Side-chain substitutions in a nanobody directed at Sphingomonas FliL

Target, the flagellar protein FliL from Sphingomonas: MRRSLLRALLPLVLVAADRGADIRGYITDRPIVYVDPIELPLFEGGTISGRMRVRLALQASDSNGALRLYQQRPEARSALLIALIDFDRAECGPLAPINAERMSGVLNRAMQRTGMSDARQVLILEVTSEPI

Starting nanobody: QVQLQESGGGLVQAGGSLRLTCALSERTSNLYAVGWFRQPPGKEREFVASLYWSSGNPHYTDSVKGRFTISRDNAENTLYLQMNSLKTEDTAVYYCAARPLSRGSNYGRVDYWGQGTQVTVSS

Computed backbone of the complex, before any changes:
């Protein structure tokens, strides 16, 4: 039971360590909370022609904000998914490069609408696709 | 490997039309997507239009919507770009591009390029 709780908390410790600061005497100023990958179908008319996979992270305001945001990951992911569905419909096509500035804008506005003020910025880590 | 050869470029006055053609090698039966890019003078190559090879469903960059039409002819393994209402800012080298069916690739990846054809739009 105690080891299960330690495993459940380990991601929060890794987020703190990823800030590149010694945790003994400092609170780092840019903690990152990773979001579970989002996968979307790519439609070709009425059929699925492929899949898009998006990896995102949230830059938190501080360490305490990162802990709160970590617990809100499912709600954050839902908001980002909805925004990506709209972006996919409007902006995405085969061979077209991702307009990272537009995607970032859409995702950040979606997070702002949630009221999760601990999320300072949405970071786009990777966008990939594959045909089915 | 897929081989791509563009043709149909040239000099045309603003407001005019050109049709670009891209001949694809007979080894093209497993394509995911094909499209057109362009490189204006002194600028980086930019996306113009693409389609899914199987369905022909197209996608366009905003600056060409309503003026350019991408299409294909499976019987001749040929991709087309009909360019109408040409503007001086459409001046560029136009490249045919293709992505074969593959997995785990970056979004929008292009594996094969043609050599390019020059389009010059004069005022």

All structures and binding effects described here, however plausible, were computed rather than measured. Numbering is sequential along each chain, not by an antibody scheme, and target residues are labelled FliL.

The site centred on FliL Pro94 and Leu95, in a loop cradled by nanobody Ala33, Phe37, Phe47, Ser50 and Tyr52. CDR2 hydrogen-bonded to FliL Glu44, while CDR3 paired its backbone with the strand carrying FliL Val127 and Ser129. Each mutant was built on and compared with the baseline, the best design up to that point.

Following the substitution of Leu51 to Val, the nanobody was predicted to bind more weakly. Leu51, in CDR2, had only grazed FliL Pro94, yet the mutant could not be placed reliably on the target. The contacts did not explain the loss.

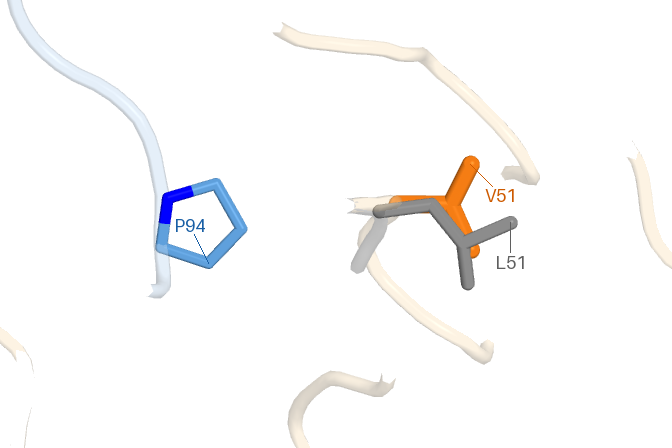
Leu51 to Val near FliL Pro94, with the old side chain gray, the new one orange and the target blue. Dashes in these pictures mark polar contacts in a single prediction; the text counts only contacts that most of the models share.

According to the prediction, Ala33 to Ile, Ser50 to Val, Tyr52 to Phe and Ser54 to Asn made the nanobody far worse at holding FliL. No dependable pose emerged. Branched side chains at 33 and 50 may have crowded FliL Pro94 and Leu95, and valine lacks the hydroxyl with which Ser50 bonded to that loop's backbone.

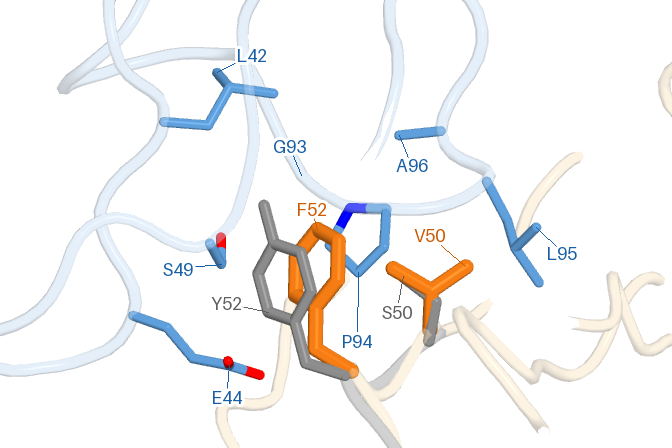
Tyr52 to Phe and Ser50 to Val, overlaid on the earlier pose, with FliL Glu44, Pro94 and Leu95.

The next mutant combined Gly35 to Ala with Val110 to Tyr. The pair severely hurt predicted binding and left the pose uncertain. Both original residues lay at the edge of FliL Leu95, so added bulk may have narrowed the space that received it.

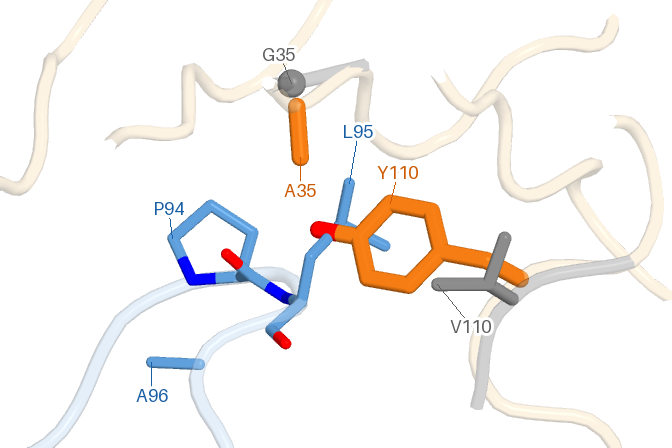
Val110 to Tyr and Gly35 to Ala, overlaid on the earlier pose, with FliL Pro94, Leu95 and Ala96.

As a result of Leu101 to Arg and Gly104 to Arg in CDR3, predicted affinity increased. Leu101 had rested on FliL Pro131, whereas Arg101 hydrogen-bonded to the backbone of FliL Ile132. Where glycine had offered little, Arg104 formed salt bridges with FliL Glu39 and Glu130 and a hydrogen bond with FliL Thr128. These gains apparently outweighed the like charges of nearby FliL Arg51 and Arg53. Both substitutions entered the baseline.

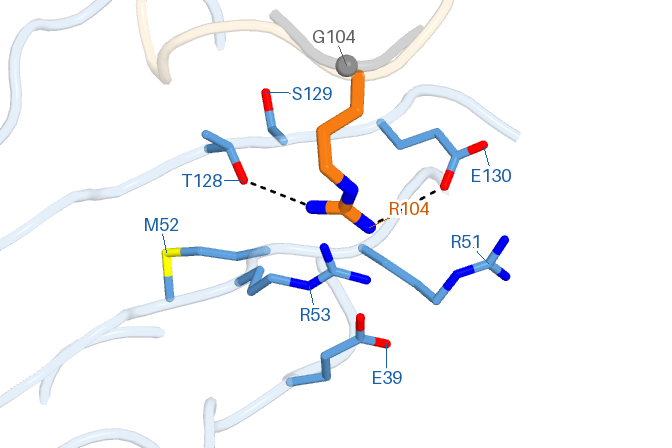
Gly104 to Arg with FliL Glu39, Arg51, Arg53, Thr128 and Glu130.

Following Asn106 to Met and Tyr107 to Phe, modelled binding was weaker. The pose shifted, and Met106, replacing a marginal contact, took over the tyrosine's place against FliL Met52, Ile98 and Val127, while Phe107 moved toward FliL Ala100 and Ile124. The tyrosine's hydrogen bond to the FliL Gly93 backbone was lost, as was the packing of Phe47 against FliL Leu95 and Pro97, which may explain the decline.

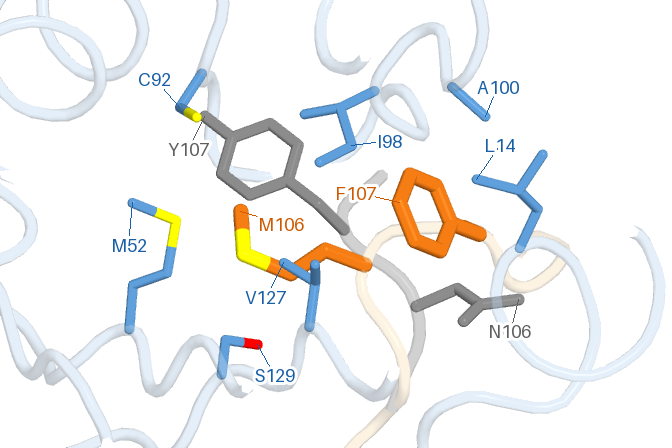
Asn106 to Met and Tyr107 to Phe with FliL Met52, Ile98 and Val127, the old binder overlaid on the new pose.

According to the prediction, Ser55 to Asp loosened the nanobody's hold. Ser55 had hydrogen-bonded to FliL Glu44, whereas aspartate made no lasting contact, probably because the two carboxylates repelled each other.

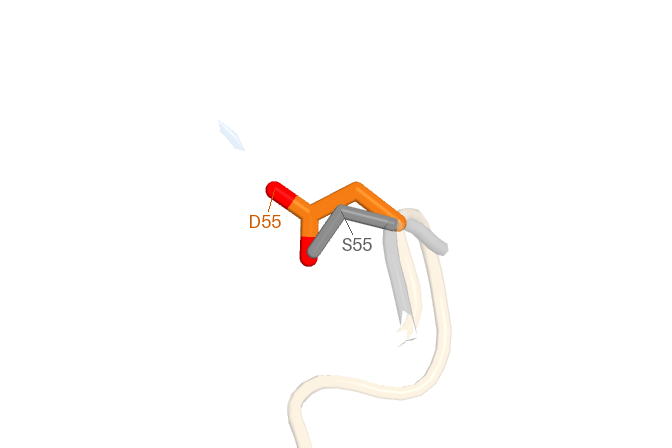
Ser55 to Asp, the old binder overlaid on the new pose, with no target residue near enough to draw.

Another mutant paired Tyr52 to Trp with Val110 to Trp. This greatly impaired computed binding, and no reliable pose was found. Tyr52 had fitted against FliL Glu44, Ser49 and Pro94, and Val110 had bordered FliL Leu95. Either spot may have been too tight for an indole ring.

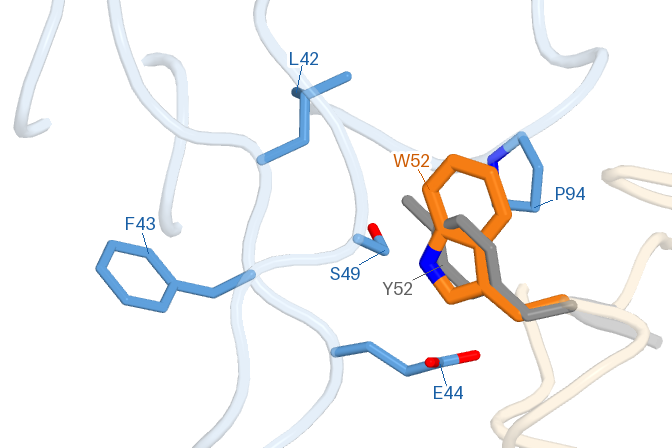
Tyr52 to Trp, overlaid on the earlier pose, with FliL Glu44, Ser49 and Pro94.

As a result of Tyr52 to Ile and Asn106 to Ser, expected affinity fell sharply. The complex could not be modelled with confidence. Since Asn106 had only brushed the target, losing the flat ring against FliL Glu44 and Pro94 seemed the likelier cause.

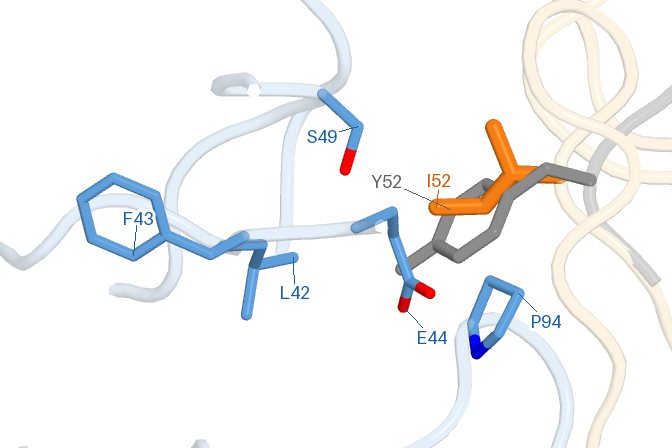
Tyr52 to Ile with FliL Glu44, Ser49 and Pro94.

Following Ser102 to Thr, Asn106 to Met, Tyr107 to Phe and Gly108 to Asp, the nanobody was predicted to bind more strongly, and all four joined the baseline. In a shifted pose, Met106 lay on the hydrophobic patch of FliL Met52, Ile98 and Val127, pairing its backbone with the latter two, and Phe107 reached FliL Ala100 and Ile124. Arg99 replaced Ser50 in bonding to the FliL Pro94 backbone, and Asn57 gained a hydrogen bond to FliL Glu44.

Because the substitutions at 106 and 107 had been unfavorable by themselves, Thr102, Asp108 or both made the difference. Neither had substantial target contact, so they may have acted through the shape of CDR3.

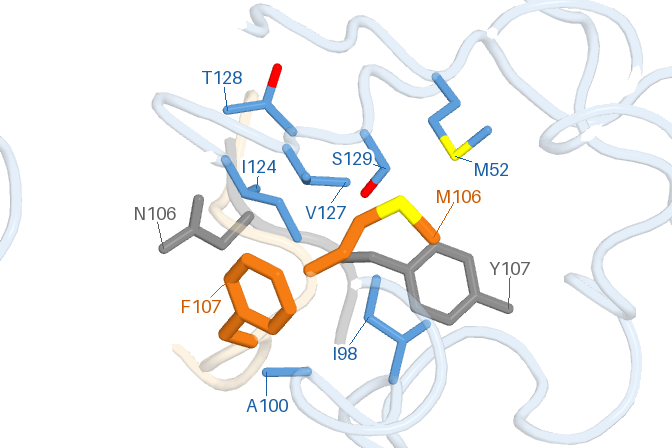
Asn106 to Met and Tyr107 to Phe with FliL Met52, Ile98, Ile124 and Val127, the old binder overlaid on the new pose.

According to the prediction, Met106 to Ser made the nanobody worse at holding FliL. The pose moved, and serine merely skimmed the strand, losing the packing on FliL Met52 and Ile98 along with the backbone pairing. A long nonpolar side chain appeared to anchor this arrangement of CDR3.

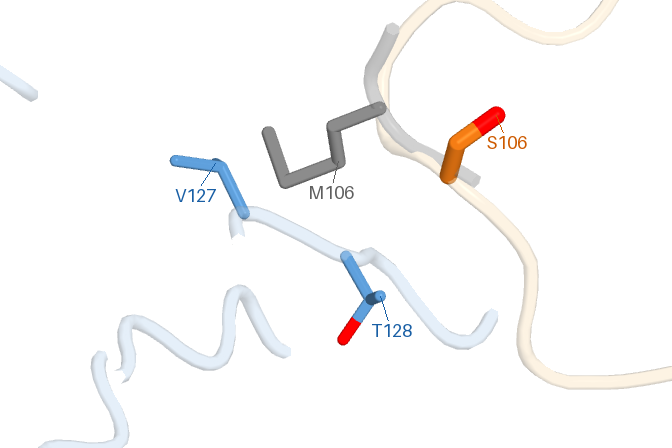
Met106 to Ser with FliL Val127 and Thr128, the old binder overlaid on the new pose.

Next came Arg99 to Met, in CDR3. It greatly hurt predicted binding. Methionine still lay against FliL Leu95 but could not reproduce the arginine's hydrogen bonds to the FliL Pro94 backbone or to the backbone and side chain of FliL Ser129. This suggested that the guanidinium group mattered as a bridge between the target's loop and strand.

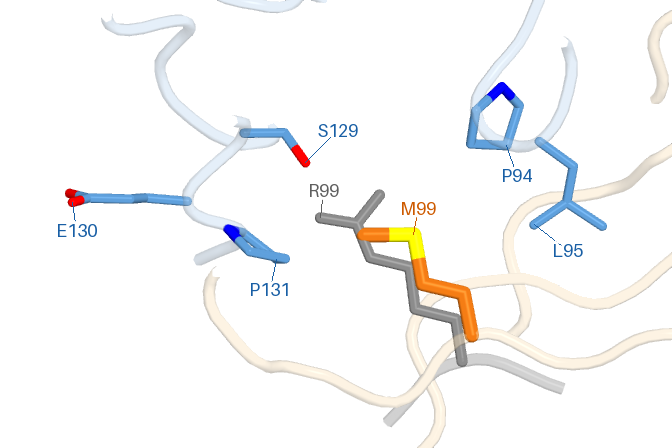
Arg99 to Met with FliL Pro94, Leu95 and Ser129.

As a result of Tyr32 to Leu and Met106 to Ser, computed affinity dropped steeply, and no trustworthy pose remained. The loss exceeded that from Ser106 alone, implying a role for the CDR1 ring of Tyr32, which had rested on FliL Pro94 and Pro131.

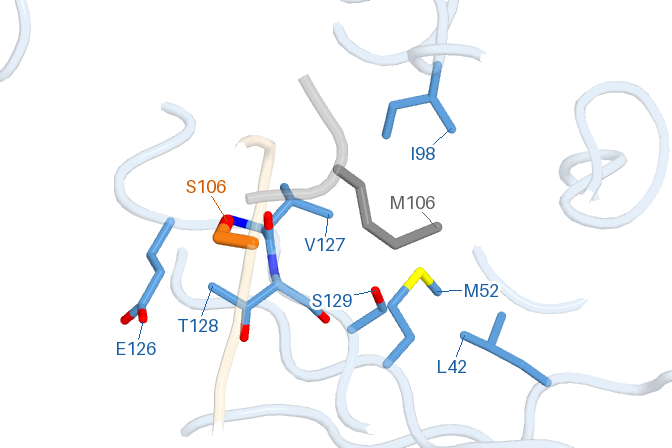
Met106 to Ser, overlaid on the earlier pose, with FliL Met52, Ile98 and Val127.

Following Tyr32 to Asp and Phe107 to Thr, modelled binding was far weaker and the pose unresolved. Both substitutions removed aromatic rings from nonpolar surfaces, FliL Pro94 and Pro131 in one case and FliL Ile98, Ala100, Ile124 and Val127 in the other. Small polar groups presumably covered these poorly.

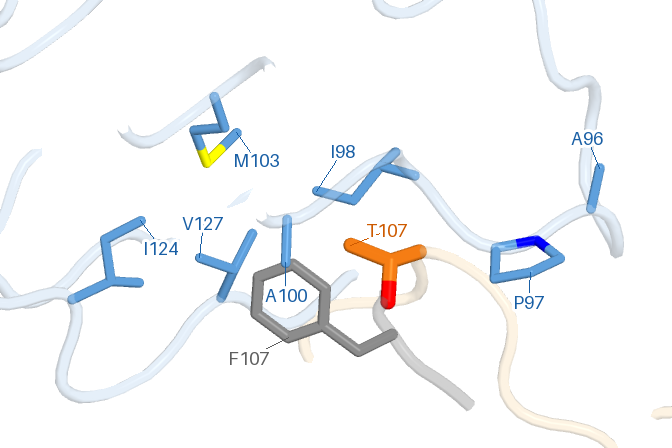
Phe107 to Thr, overlaid on the earlier pose, with FliL Ile98, Ala100, Ile124 and Val127.

According to the prediction, Val34 to Arg, Ser50 to Phe, His59 to Phe and Arg104 to His greatly weakened the nanobody's hold. No convincing pose was obtained. The first three positions bordered the FliL loop from Cys92 to Leu95, where larger groups may have clashed. Arg104 by then made only a backbone hydrogen bond with FliL Ser129. The individual effects could not be separated.

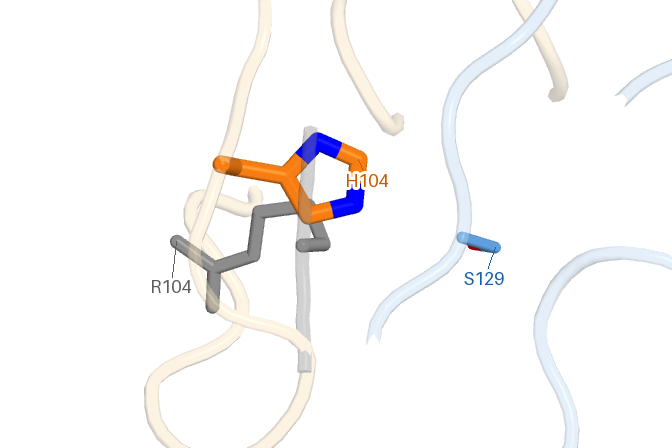
Arg104 to His, overlaid on the earlier pose, with FliL Ser129.

A further mutant carried Ala33 to Leu, Gly35 to Leu, Leu51 to Asn and Tyr52 to Leu. The set badly hurt expected binding and gave no reliable placement. All four positions adjoined FliL Pro94 or Leu95, and enlarging the small residues while removing the ring plausibly spoiled the fit there.

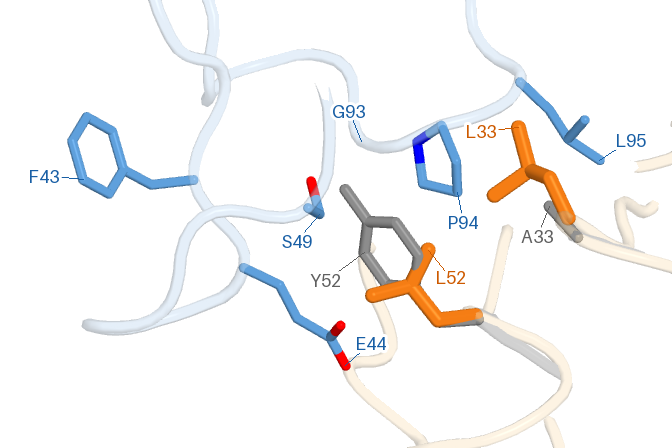
Tyr52 to Leu and Ala33 to Leu, overlaid on the earlier pose, with FliL Glu44, Pro94 and Leu95.

As a result of Ala33 to Phe and Tyr52 to Met, predicted affinity decreased greatly, with the pose again in doubt. Both original residues had pressed against FliL Pro94. Phenylalanine probably overfilled the alanine's space, although losing the tyrosine could equally have been responsible.

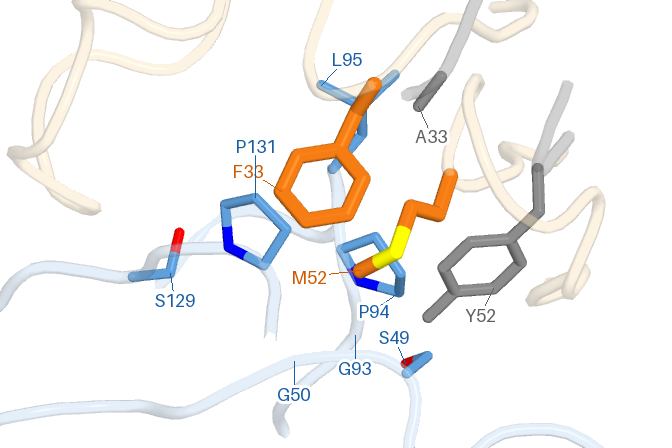
Tyr52 to Met and Ala33 to Phe with FliL Ser49, Pro94, Leu95 and Pro131.

Following Pro100 to Gly, the nanobody was predicted to bind more strongly, and the mutant became the baseline. Proline had made no persistent contact, and glycine only grazed FliL Pro131. Elsewhere, however, Arg103 gained a salt bridge with FliL Glu130 and a hydrogen bond with FliL Thr128, and Tyr32 bonded to FliL Ser49. A more flexible backbone may have let CDR3 settle against the strand.

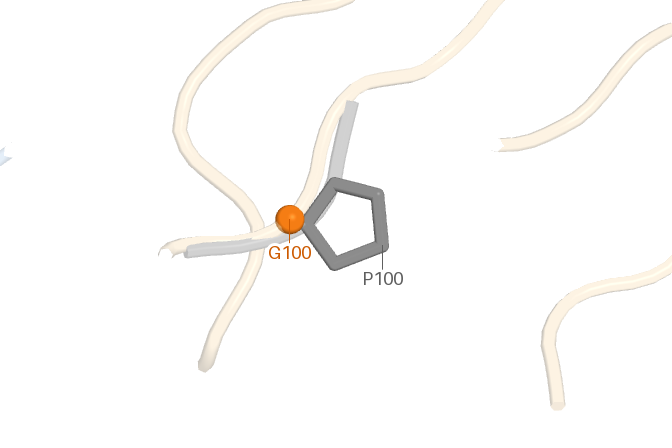
Pro100 to Gly, with no target residue near enough to draw.

According to the prediction, Arg101 to Leu left the nanobody's hold about the same, and the baseline was kept. Leucine gave up the hydrogen bond to the FliL Ile132 backbone and most contact with FliL Pro131, so these interactions apparently added little in this pose.

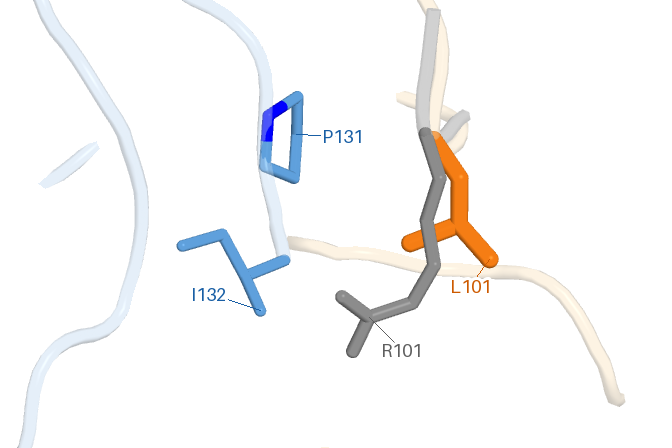
Arg101 to Leu with FliL Pro131 and Ile132.

The best design carried Gly100, Arg101, Thr102, Arg104, Met106, Phe107 and Asp108, all in CDR3. Its interface was modelled with confidence, and its predicted binding was far better than that of the starting nanobody.

Final nanobody: QVQLQESGGGLVQAGGSLRLTCALSERTSNLYAVGWFRQPPGKEREFVASLYWSSGNPHYTDSVKGRFTISRDNAENTLYLQMNSLKTEDTAVYYCAARGRTRRSMFDRVDYWGQGTQVTVSS

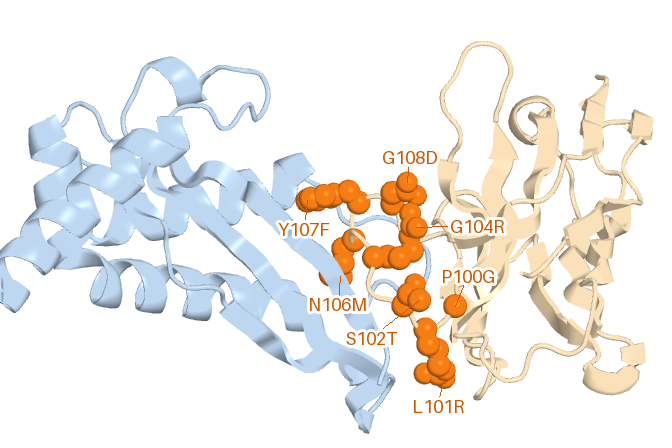
The final complex, with FliL pale blue, the nanobody pale orange and side chains that differ from the start as orange spheres.

Overall, the predictions favored a binder that enclosed FliL Pro94 and Leu95 and ran CDR3 along the neighboring strand. Around the loop, they favored small residues at 33, 35 and 50 and tyrosines at 32 and 52, although this evidence came from combined substitutions. Single substitutions supported arginine at 99 to bridge loop and strand, a long hydrophobic side chain at 106, flexibility at 100, and a neutral hydrogen-bond donor at 55. An aromatic ring at 107 and an arginine near FliL Glu130 accompanied the better designs, while position 101 accepted arginine or leucine. The predictions disfavored added bulk around FliL Pro94 and Leu95, negative charge beside FliL Glu44, and small polar residues over the hydrophobic patch at FliL Ile98 and Val127.